Side-chain replacements in a minibinder against an Arenimonas HPt domain

The target was an HPt domain-containing protein from Arenimonas, possibly represented here by a single domain. The binding site was a largely helical surface, with a leucine-rich centre bordered by polar and charged side chains and by the C-terminal tail. The starting design was a 63-residue minibinder of three helices. All structures and effects on binding were computed, and none was measured.

Target sequence: MTSSGTPIDPKALDLLNSLESDRPGLISELVRLFLADAPKQMQLIDDGHAARDVEQVGQAAHFLRSGAMALGLTQLTEASLAVERADLADYGLAPMGERIGVLRVELRNALLALLNEVKQI

Starting binder sequence: MDEEFKRELVEMVRRNPQVKRNAKRLHRFFKKLLESGELSEVGREYAAEFVRDLEEAFREAAQ

Structure prediction before any mutation:
């Protein structure tokens, strides 16, 4: 049974492929930069959550969402948005921990999707 | 990465030439990034672990 996880949005891939003709290596650069930066952003989210720093968590989640949107990673985009929009009242409670957990899972799913769907990373 | 991720990675590398090529490209990229010294501590820990996971996957997929 294949994991049919969260494939990359075909429209986003079409757009990226179109832009690639104007800038060879664009897709590879976007993927590599995103994957290299994501661990730092996750740490900023974890640290900000523990410190109840809504701005730090929001900024880090926003960066993840922006990169995910550019790469067509729909589920990661949604998971990032859920963390980005969390109210301070949610911090330290189970629903916030669950949002961060889903975000972490979707980052791993996104890596597998990129390996599988992008022609040349 | 957890064991489920690593198992799926091995299977994908073994069965899909595109995944294998992409994984080798990421392996090269992260090795160079580790050598550059540009990563944060968290970034270095992730990159080192990911490089090890990729190398293990290449070995297992070749079996």
């Amino acid at each position: 049974m294949t994991s049919s996880g969260t494939p990359i949005d075909p429209k986003a891939l079409d757009l990226l492929n179109s832009l690639e003709s104007d800038r060879p290596g664009l897709i590879s650069e976007l993927v590599r930069l995103f994957l290299a930066d994501a661990p730092k952003q996750m740490q900023l989210i974890d640290d900000g959550h523990a410190a109840r720093d809504v701005e730090q968590v929001g900024q880090a989640a926003h960066f993840l969402r922006s990169g995910a949107m550019a790469l067509g990673l729909t589920q990661l985009t949604e998971a990032s948005l859920a963390v980005e929009r969390a109210d301070l009242a949610d911090y330290g409670l189970a629903p916030m921990g669950e949002r961060i957990g889903v975000l972490r899972v979707e980052l791993r799913n996104a890596l597998l999707a990129l390996l599988n769907e992008v022609k040349q990373i | 990465m957890d064991e489920e991720f690593k198992r799926e990675l091995v299977e994908m590398v073994r069965r899909n030439p595109q995944v294998k090529r992409n994984a080798k490209r990421l392996h090269r990229f992260f090795k160079k990034l580790l050598e550059s010294g540009e990563l944060s501590e968290v970034g270095r820990e992730y990159a080192a672990e990911f490089v090890r996971d990729l190398e293990e996957a290449f070995r297992e997929a070749a079996q």

In the starting model, binder helix 1 lay along target R108, L111, L112 and N116. Helix 2 ran from the target's tail to its R32, L35 and A36, and helix 3 met target P39, Q43 and L111. At each step a script made replacements in the parent, meaning the best design up to that point. Residues below belong to the binder unless identified as the target's.

The first step was D2I/A23V. D2 had formed a salt bridge with target R108, and A23 had only grazed target L115. The variant was predicted to bind far more weakly and could not be placed reliably on the target. Isoleucine cannot pair with arginine as aspartate does, and valine favours a helix less than alanine, so either replacement may have contributed.

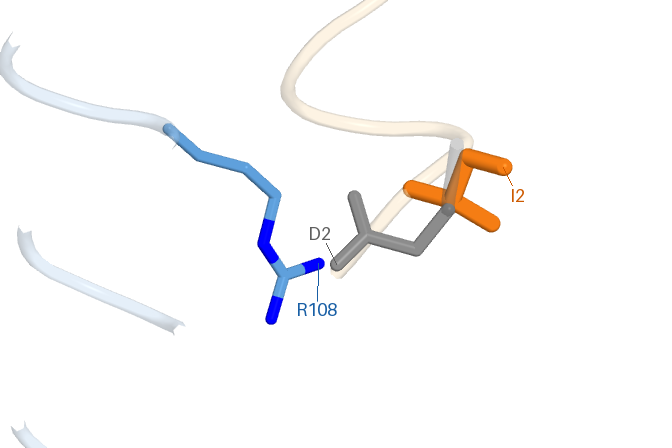
D2I overlaid on the parent's pose near target R108, with the old side chain in gray, the new in orange and target residues in blue. These views use one predicted model apiece and draw its polar contacts as dashes; a bond that most other predictions lack is treated as absent in the text.

Step 2, L9R/V42M, altered L9, at the fringe of target L115, and V42, which rested against target Q43. Predicted binding was much weaker, and no dependable complex emerged. An arginine so near the target's leucines may have been difficult to solvate, although the longer side chain at position 42 could also have interfered.

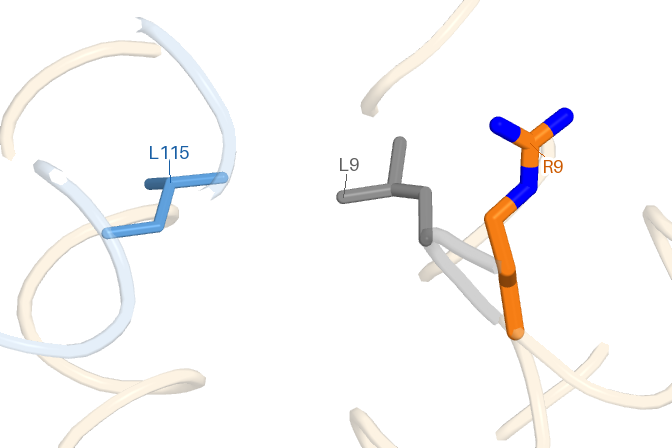
L9R superimposed on the parent's pose, beside target L115.

F5D/M12I followed in step 3. F5 had covered target R108, L111 and L112, while M12 had lain against target L112 and N116. This design was expected to bind far more weakly, and its position on the target was uncertain. A carboxylate facing leucines was a plausible liability, but its effect could not be separated from that of M12I.

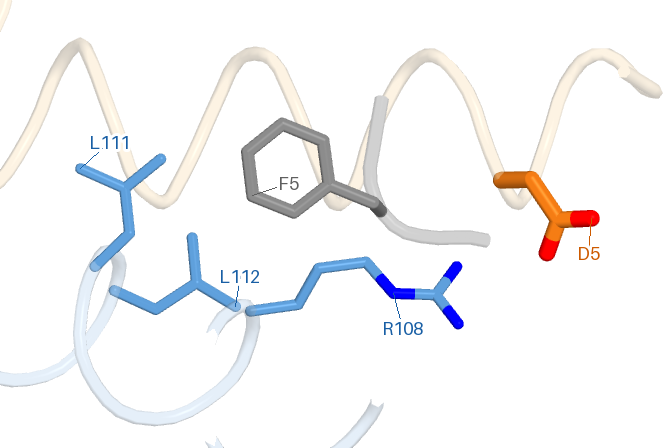
F5D laid onto the parent's pose, with target R108, L111 and L112.

Step 4 introduced F29Y/L33M/Y46R. F29 had contacted target R32 and A36, L33 had just reached target A36, and Y46 had leaned on target P39. The computation indicated much weaker binding, without a trustworthy arrangement of the chains. Aromatic rings sit well against proline, so arginine may have been a poor substitute at position 46, though the other replacements could have shared the cost.

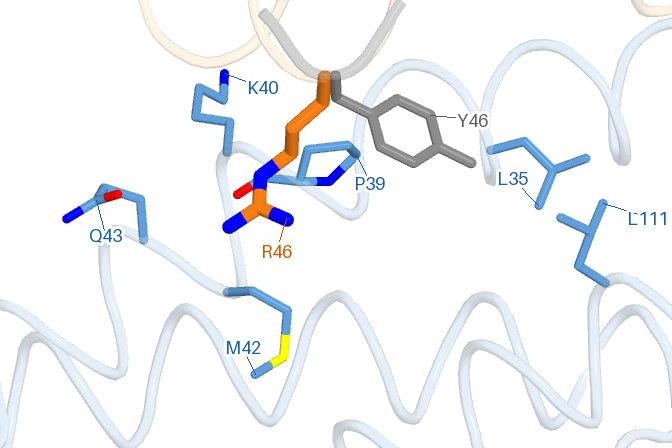
Y46R in the parent's pose, among target L35, P39, K40, M42, Q43 and L111.

In step 5, M12K/R25Y changed the methionine beside target L112 and N116 and the arginine lying along target Q120 and I121. A large loss of affinity was predicted, and no reliable contacts could be assigned. Tyrosine may have followed the target's tail less readily than the flexible arginine, or lysine may have fitted poorly beside the leucine.

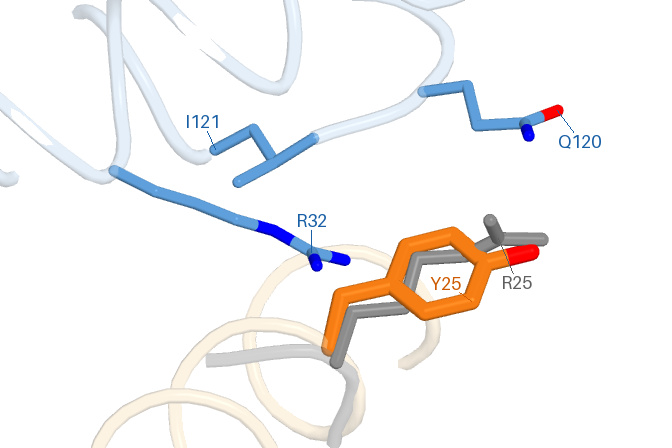
R25Y overlaid on the parent's pose, near target R32, Q120 and I121.

Step 6, M12Q/F29V/Y46F, involved all three helices. M12 had touched target L112 and N116, F29 target R32 and A36, and Y46 target P39. The variant was modelled as binding far more weakly and had no well-defined placement. With no contacts to inspect, the loss could not be traced to any one replacement.

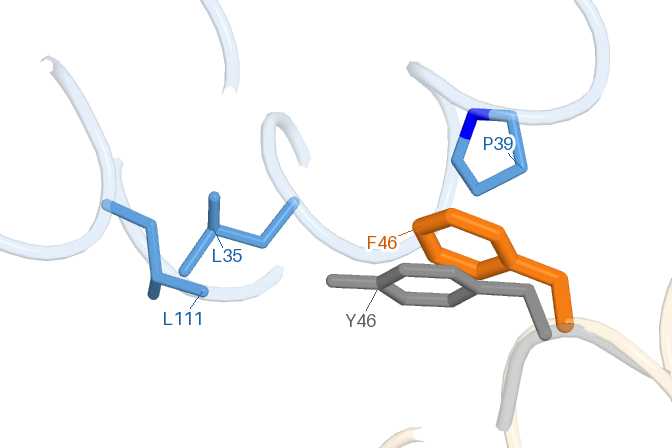
Y46F superimposed on the parent's pose, with target L35, P39 and L111.

Step 7 replaced two acidic residues through D2Y/E8R. D2 had paired with target R108, and E8 had rested on target L112. The design was predicted to bind more weakly. Y2 lay against target R108, R8 kept the contact with target L112 and hydrogen-bonded to target N109, and L9 also reached target L112. These gains apparently did not offset the lost salt bridge or the added positive charge near the target's arginine.

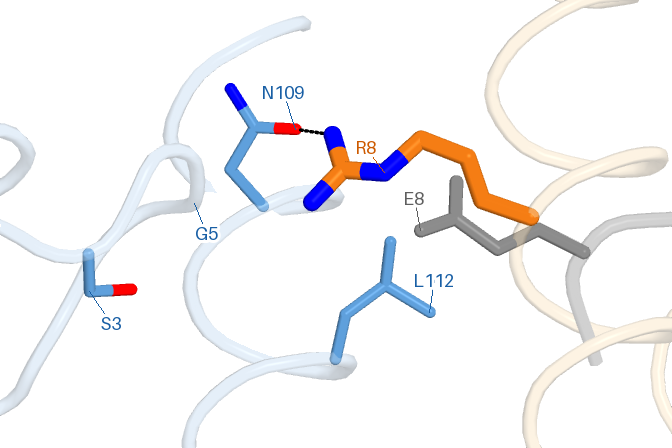
E8R with target S3, G5, N109 and L112.

Step 8 combined Q18M/L26F/V42A. Q18 had hydrogen-bonded to the target backbone at N116 and V118 and touched target K119; L26 had sat against target L35 and I121, and V42 against target Q43. Computed binding fell sharply, leaving no credible pose. Methionine lacks glutamine's hydrogen-bonding amide, and a ring at position 26 may have crowded the interface.

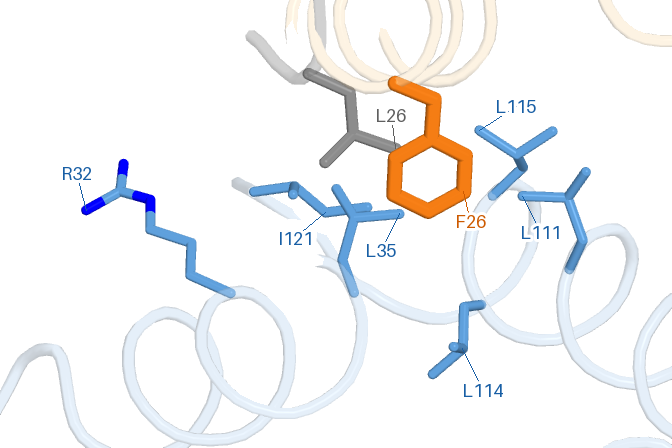
L26F among target R32, L35, L111, L114, L115 and I121.

In step 9, N16A/Y46T replaced a loop asparagine hydrogen-bonded to target N116 and the tyrosine on target P39. Much weaker binding was predicted, with the binder's location unresolved. Alanine could not supply a side-chain hydrogen bond, and threonine probably offered the proline less surface than a ring had.

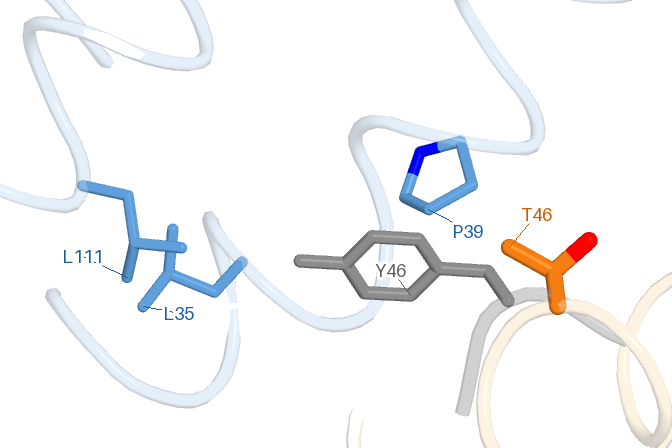
Y46T laid onto the parent's pose, with target L35, P39 and L111.

Step 10 made V42S/Y46F in helix 3, where V42 had met target Q43 and Y46 target P39. This variant was predicted to bind more tightly and succeeded the starting design as the parent. Both new residues kept the same partners, so the contacts alone did not explain the gain. Serine may have suited the polar glutamine, and phenylalanine the nonpolar surroundings of the proline. Neither was tested alone, and Y46F had not rescued the combination in step 6.

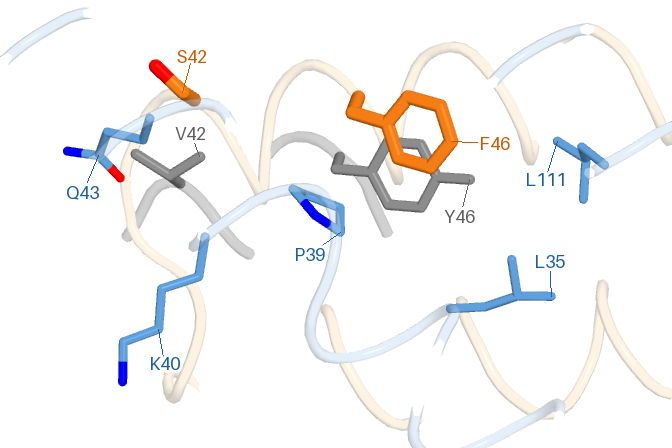
V42S/Y46F with target L35, P39, K40, Q43 and L111.

Step 11 added F5L/M12E to this parent, in which F5 lay on target R108, L111 and L112, and M12 on target L112 and N116. The result was expected to bind far more weakly and gave no convincing complex. Shrinking one hydrophobic side chain and making another charged may have left helix 1 with too little support in this background.

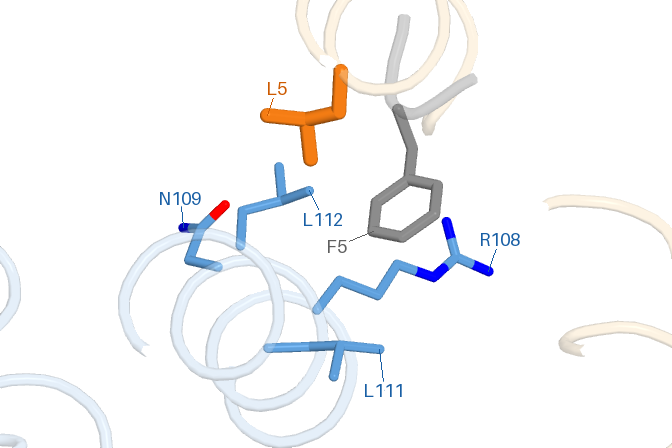
F5L in the parent's pose, with target R108, N109, L111 and L112.

Step 12 comprised Q18F/A23S/S40Q. Q18 had bonded to the target backbone at N116 and V118 and lain beside target K119, A23 had brushed target L115, and S40 had lacked a consistent partner. Predicted affinity dropped steeply, and the binding geometry was uncertain. As in step 8, losing the amide at position 18 was a possible cause, confounded by the accompanying replacements.

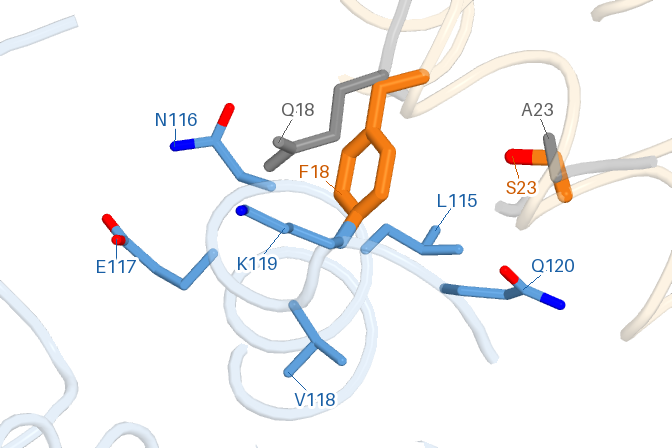
Q18F/A23S with target L115, N116, E117, V118, K119 and Q120.

In step 13, M12E/R15K changed the methionine on target L112 and N116 together with an arginine that had no lasting contact. The variant was predicted to bind much more weakly. E12 scarcely reached target N116, while elsewhere L39 met target K40, A47 met target P39, and the S40 backbone hydrogen-bonded to target Q43. In this background, the lost methionine packing may have outweighed those additions, although R15K could also have mattered.

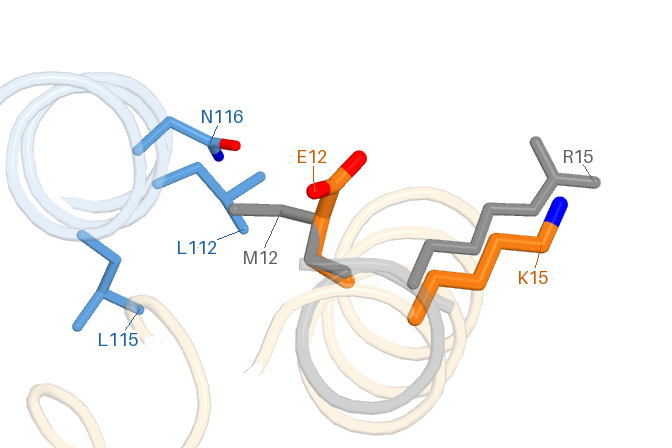
M12E/R15K with target L112, L115 and N116.

Step 14 paired F5L/A57V. F5 had spanned target R108, L111 and L112, whereas A57 had made no persistent contact. Modelled binding was far weaker, with no secure placement. Leucine may not have filled the ring's space in this arrangement, and valine may have destabilised helix 3.

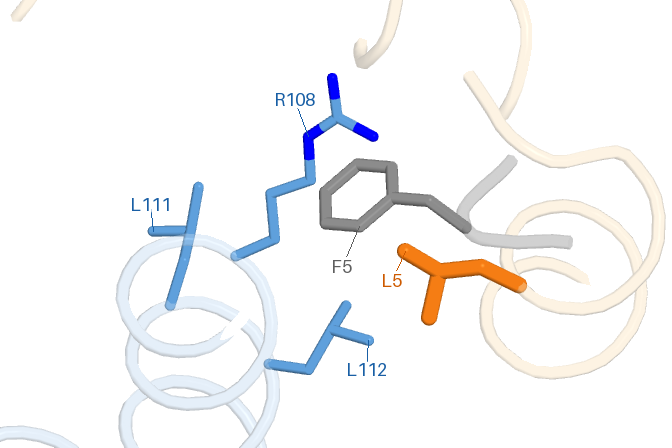
F5L overlaid on the parent's pose, with target R108, L111 and L112.

Step 15, E8P/L33M, replaced the glutamate against target L112 and a leucine in marginal contact with target A36. A large weakening of binding was predicted. M33 settled onto target A36, but P8 hardly touched target L112. Proline lacks the backbone NH needed within a helix, so distortion of helix 1 was a likely contributor.

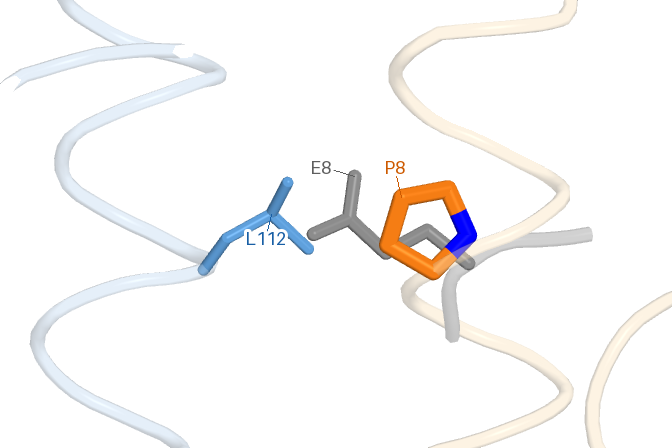
E8P beside target L112.

In step 16, Q18L/N22D altered two amides facing the target's tail. Q18 had bonded to the backbone of target N116 and V118 and touched target K119. N22 had bonded to the backbone of target L115, V118 and I121 while resting against target L115 and I121. The design was computed to bind far more weakly and could not be positioned with confidence. Neither leucine nor ionised aspartate has a side-chain hydrogen-bond donor, which probably left target carbonyls without partners.

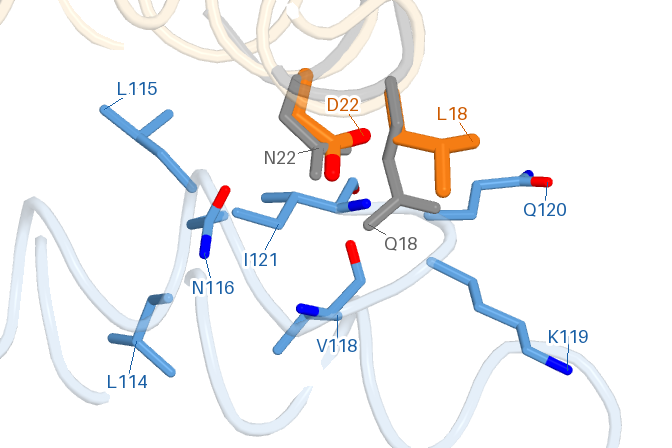
Q18L/N22D laid onto the parent's pose, with target L114, L115, N116, V118, K119, Q120 and I121.

Step 17 introduced F5L/M12E/F29T. F5 had contacted target R108, L111 and L112, M12 target L112 and N116, and F29 target R32 and A36. The variant was predicted to bind more tightly and became the parent, with a shifted pose. L5 now touched target P7, N109 and L112, and its backbone hydrogen-bonded to target N116. E12 only skimmed target N116 and K119, and T29 rested on target A36. E8 moved from target L112 to target N116, and K6 reached target L112, though close to the like-charged target R108. Q18 lost its bonds to the backbone of target N116 and V118.

Only F29T distinguished this design from that of step 11, so it made the difference in the presence of F5L/M12E. The smaller side chain may have let the binder settle into a position that accommodated the altered helix 1. F29T was never tested alone, however, and the similarly sized valine had not rescued step 6.

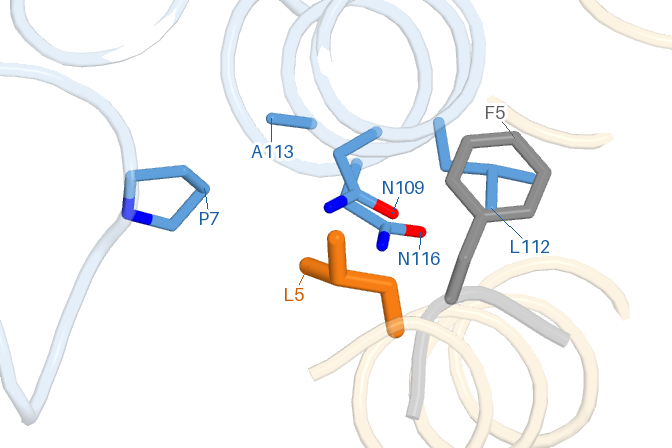
F5L with the previous binder laid onto the new pose, among target P7, N109, L112, A113 and N116.

Step 18 applied L5W/R25G. L5 had lain against target P7, N109 and L112, with its backbone bonded to target N116. R25 had bonded to the backbone of target I121 and touched target R32 despite their like charges. Far weaker binding was predicted. W5 lay on target R108 and L112 and bonded to the backbone of the former, while G25 had no stable partner. E8 returned from target N116 to target L112, K6 left target R108 and L112, E12 met target N116, and Q18 regained its bond to that residue's backbone. This suggested a partial return to the earlier pose, perhaps driven by the bulky ring, and glycine may also have loosened helix 2.

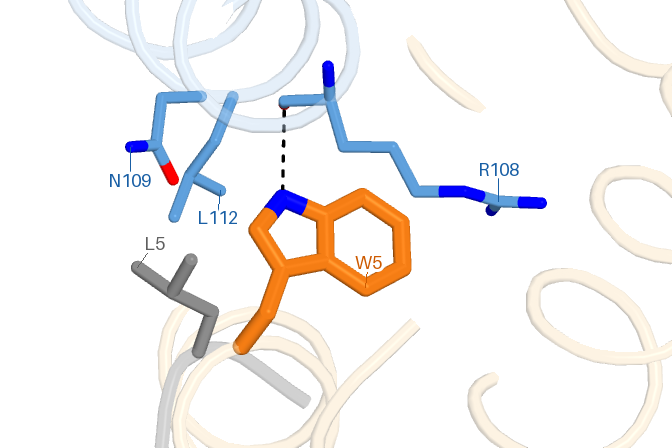
L5W with the previous binder laid onto the new pose, beside target R108, N109 and L112.

Step 19 made E8R/F46Y. E8 had touched target N116 near the like-charged target E117, and F46 had sat among target A38, P39, M42, R104, L107, R108 and L111. The variant was expected to bind much more weakly. R8 stayed on target N116 and formed a salt bridge with target E117. Y46 hydrogen-bonded to the backbone of target R108 but no longer packed against target A38 or L111. Burying a hydroxyl in this largely nonpolar pocket may have been costly, although E8R had also appeared in the unfavourable step 7.

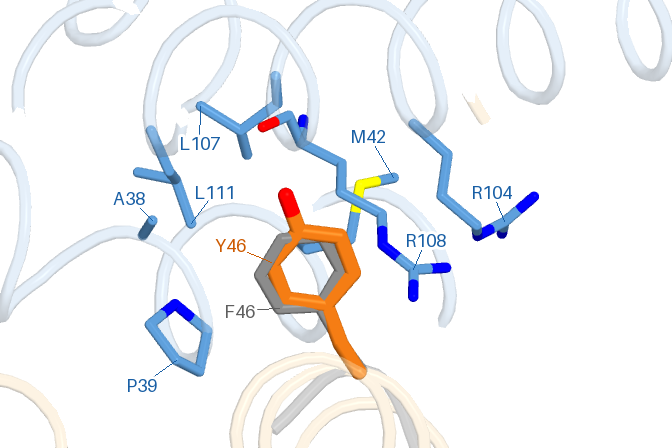
F46Y among target A38, P39, M42, R104, L107, R108 and L111.

The best design overall was that of step 17, carrying F5L/M12E/F29T/V42S/Y46F. It was predicted to bind far more tightly than the starting design, and its interface was modelled with confidence.

Final binder sequence: MDEELKRELVEEVRRNPQVKRNAKRLHRTFKKLLESGELSESGREFAAEFVRDLEEAFREAAQ

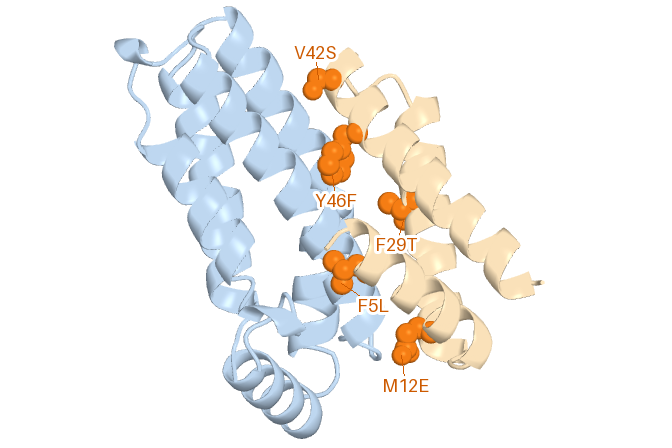
The whole final complex, with the target in pale blue, the binder in pale orange and side chains that differ from the start as orange spheres.

Taken together, the predictions favoured a hydrophobic centre with a polar rim. Phenylalanine at position 46 filled the pocket around target P39, M42, L107 and L111, while L26, F30 and F50 covered the neighbouring surface, including target L35, L111, L112 and L115. At the rim, the small hydroxyl-bearing S40 and S42 hydrogen-bonded among target Q43, D46 and D47, and the amides Q18 and N22 held the backbone of target K119. Acidic residues matched the target's basic ones: D2, E49 and D53 paired with target R108, E49 also with target R104, and E38 with target K40. Several of these positions were never varied, so their roles rested on the model alone.

Leucine at position 5 and glutamate at 12 were favoured only together with threonine at 29. The predictions disfavoured combinations that removed the amides at 18 and 22, the acid at 2 or the arginine at 25, put charge at 5, 9 or 46, or introduced proline or glycine into a helix. Because replacements always came in groups, these preferences were tentative and could depend on the rest of the sequence. A new hydrogen bond or salt bridge was not in itself a sign of tighter predicted binding.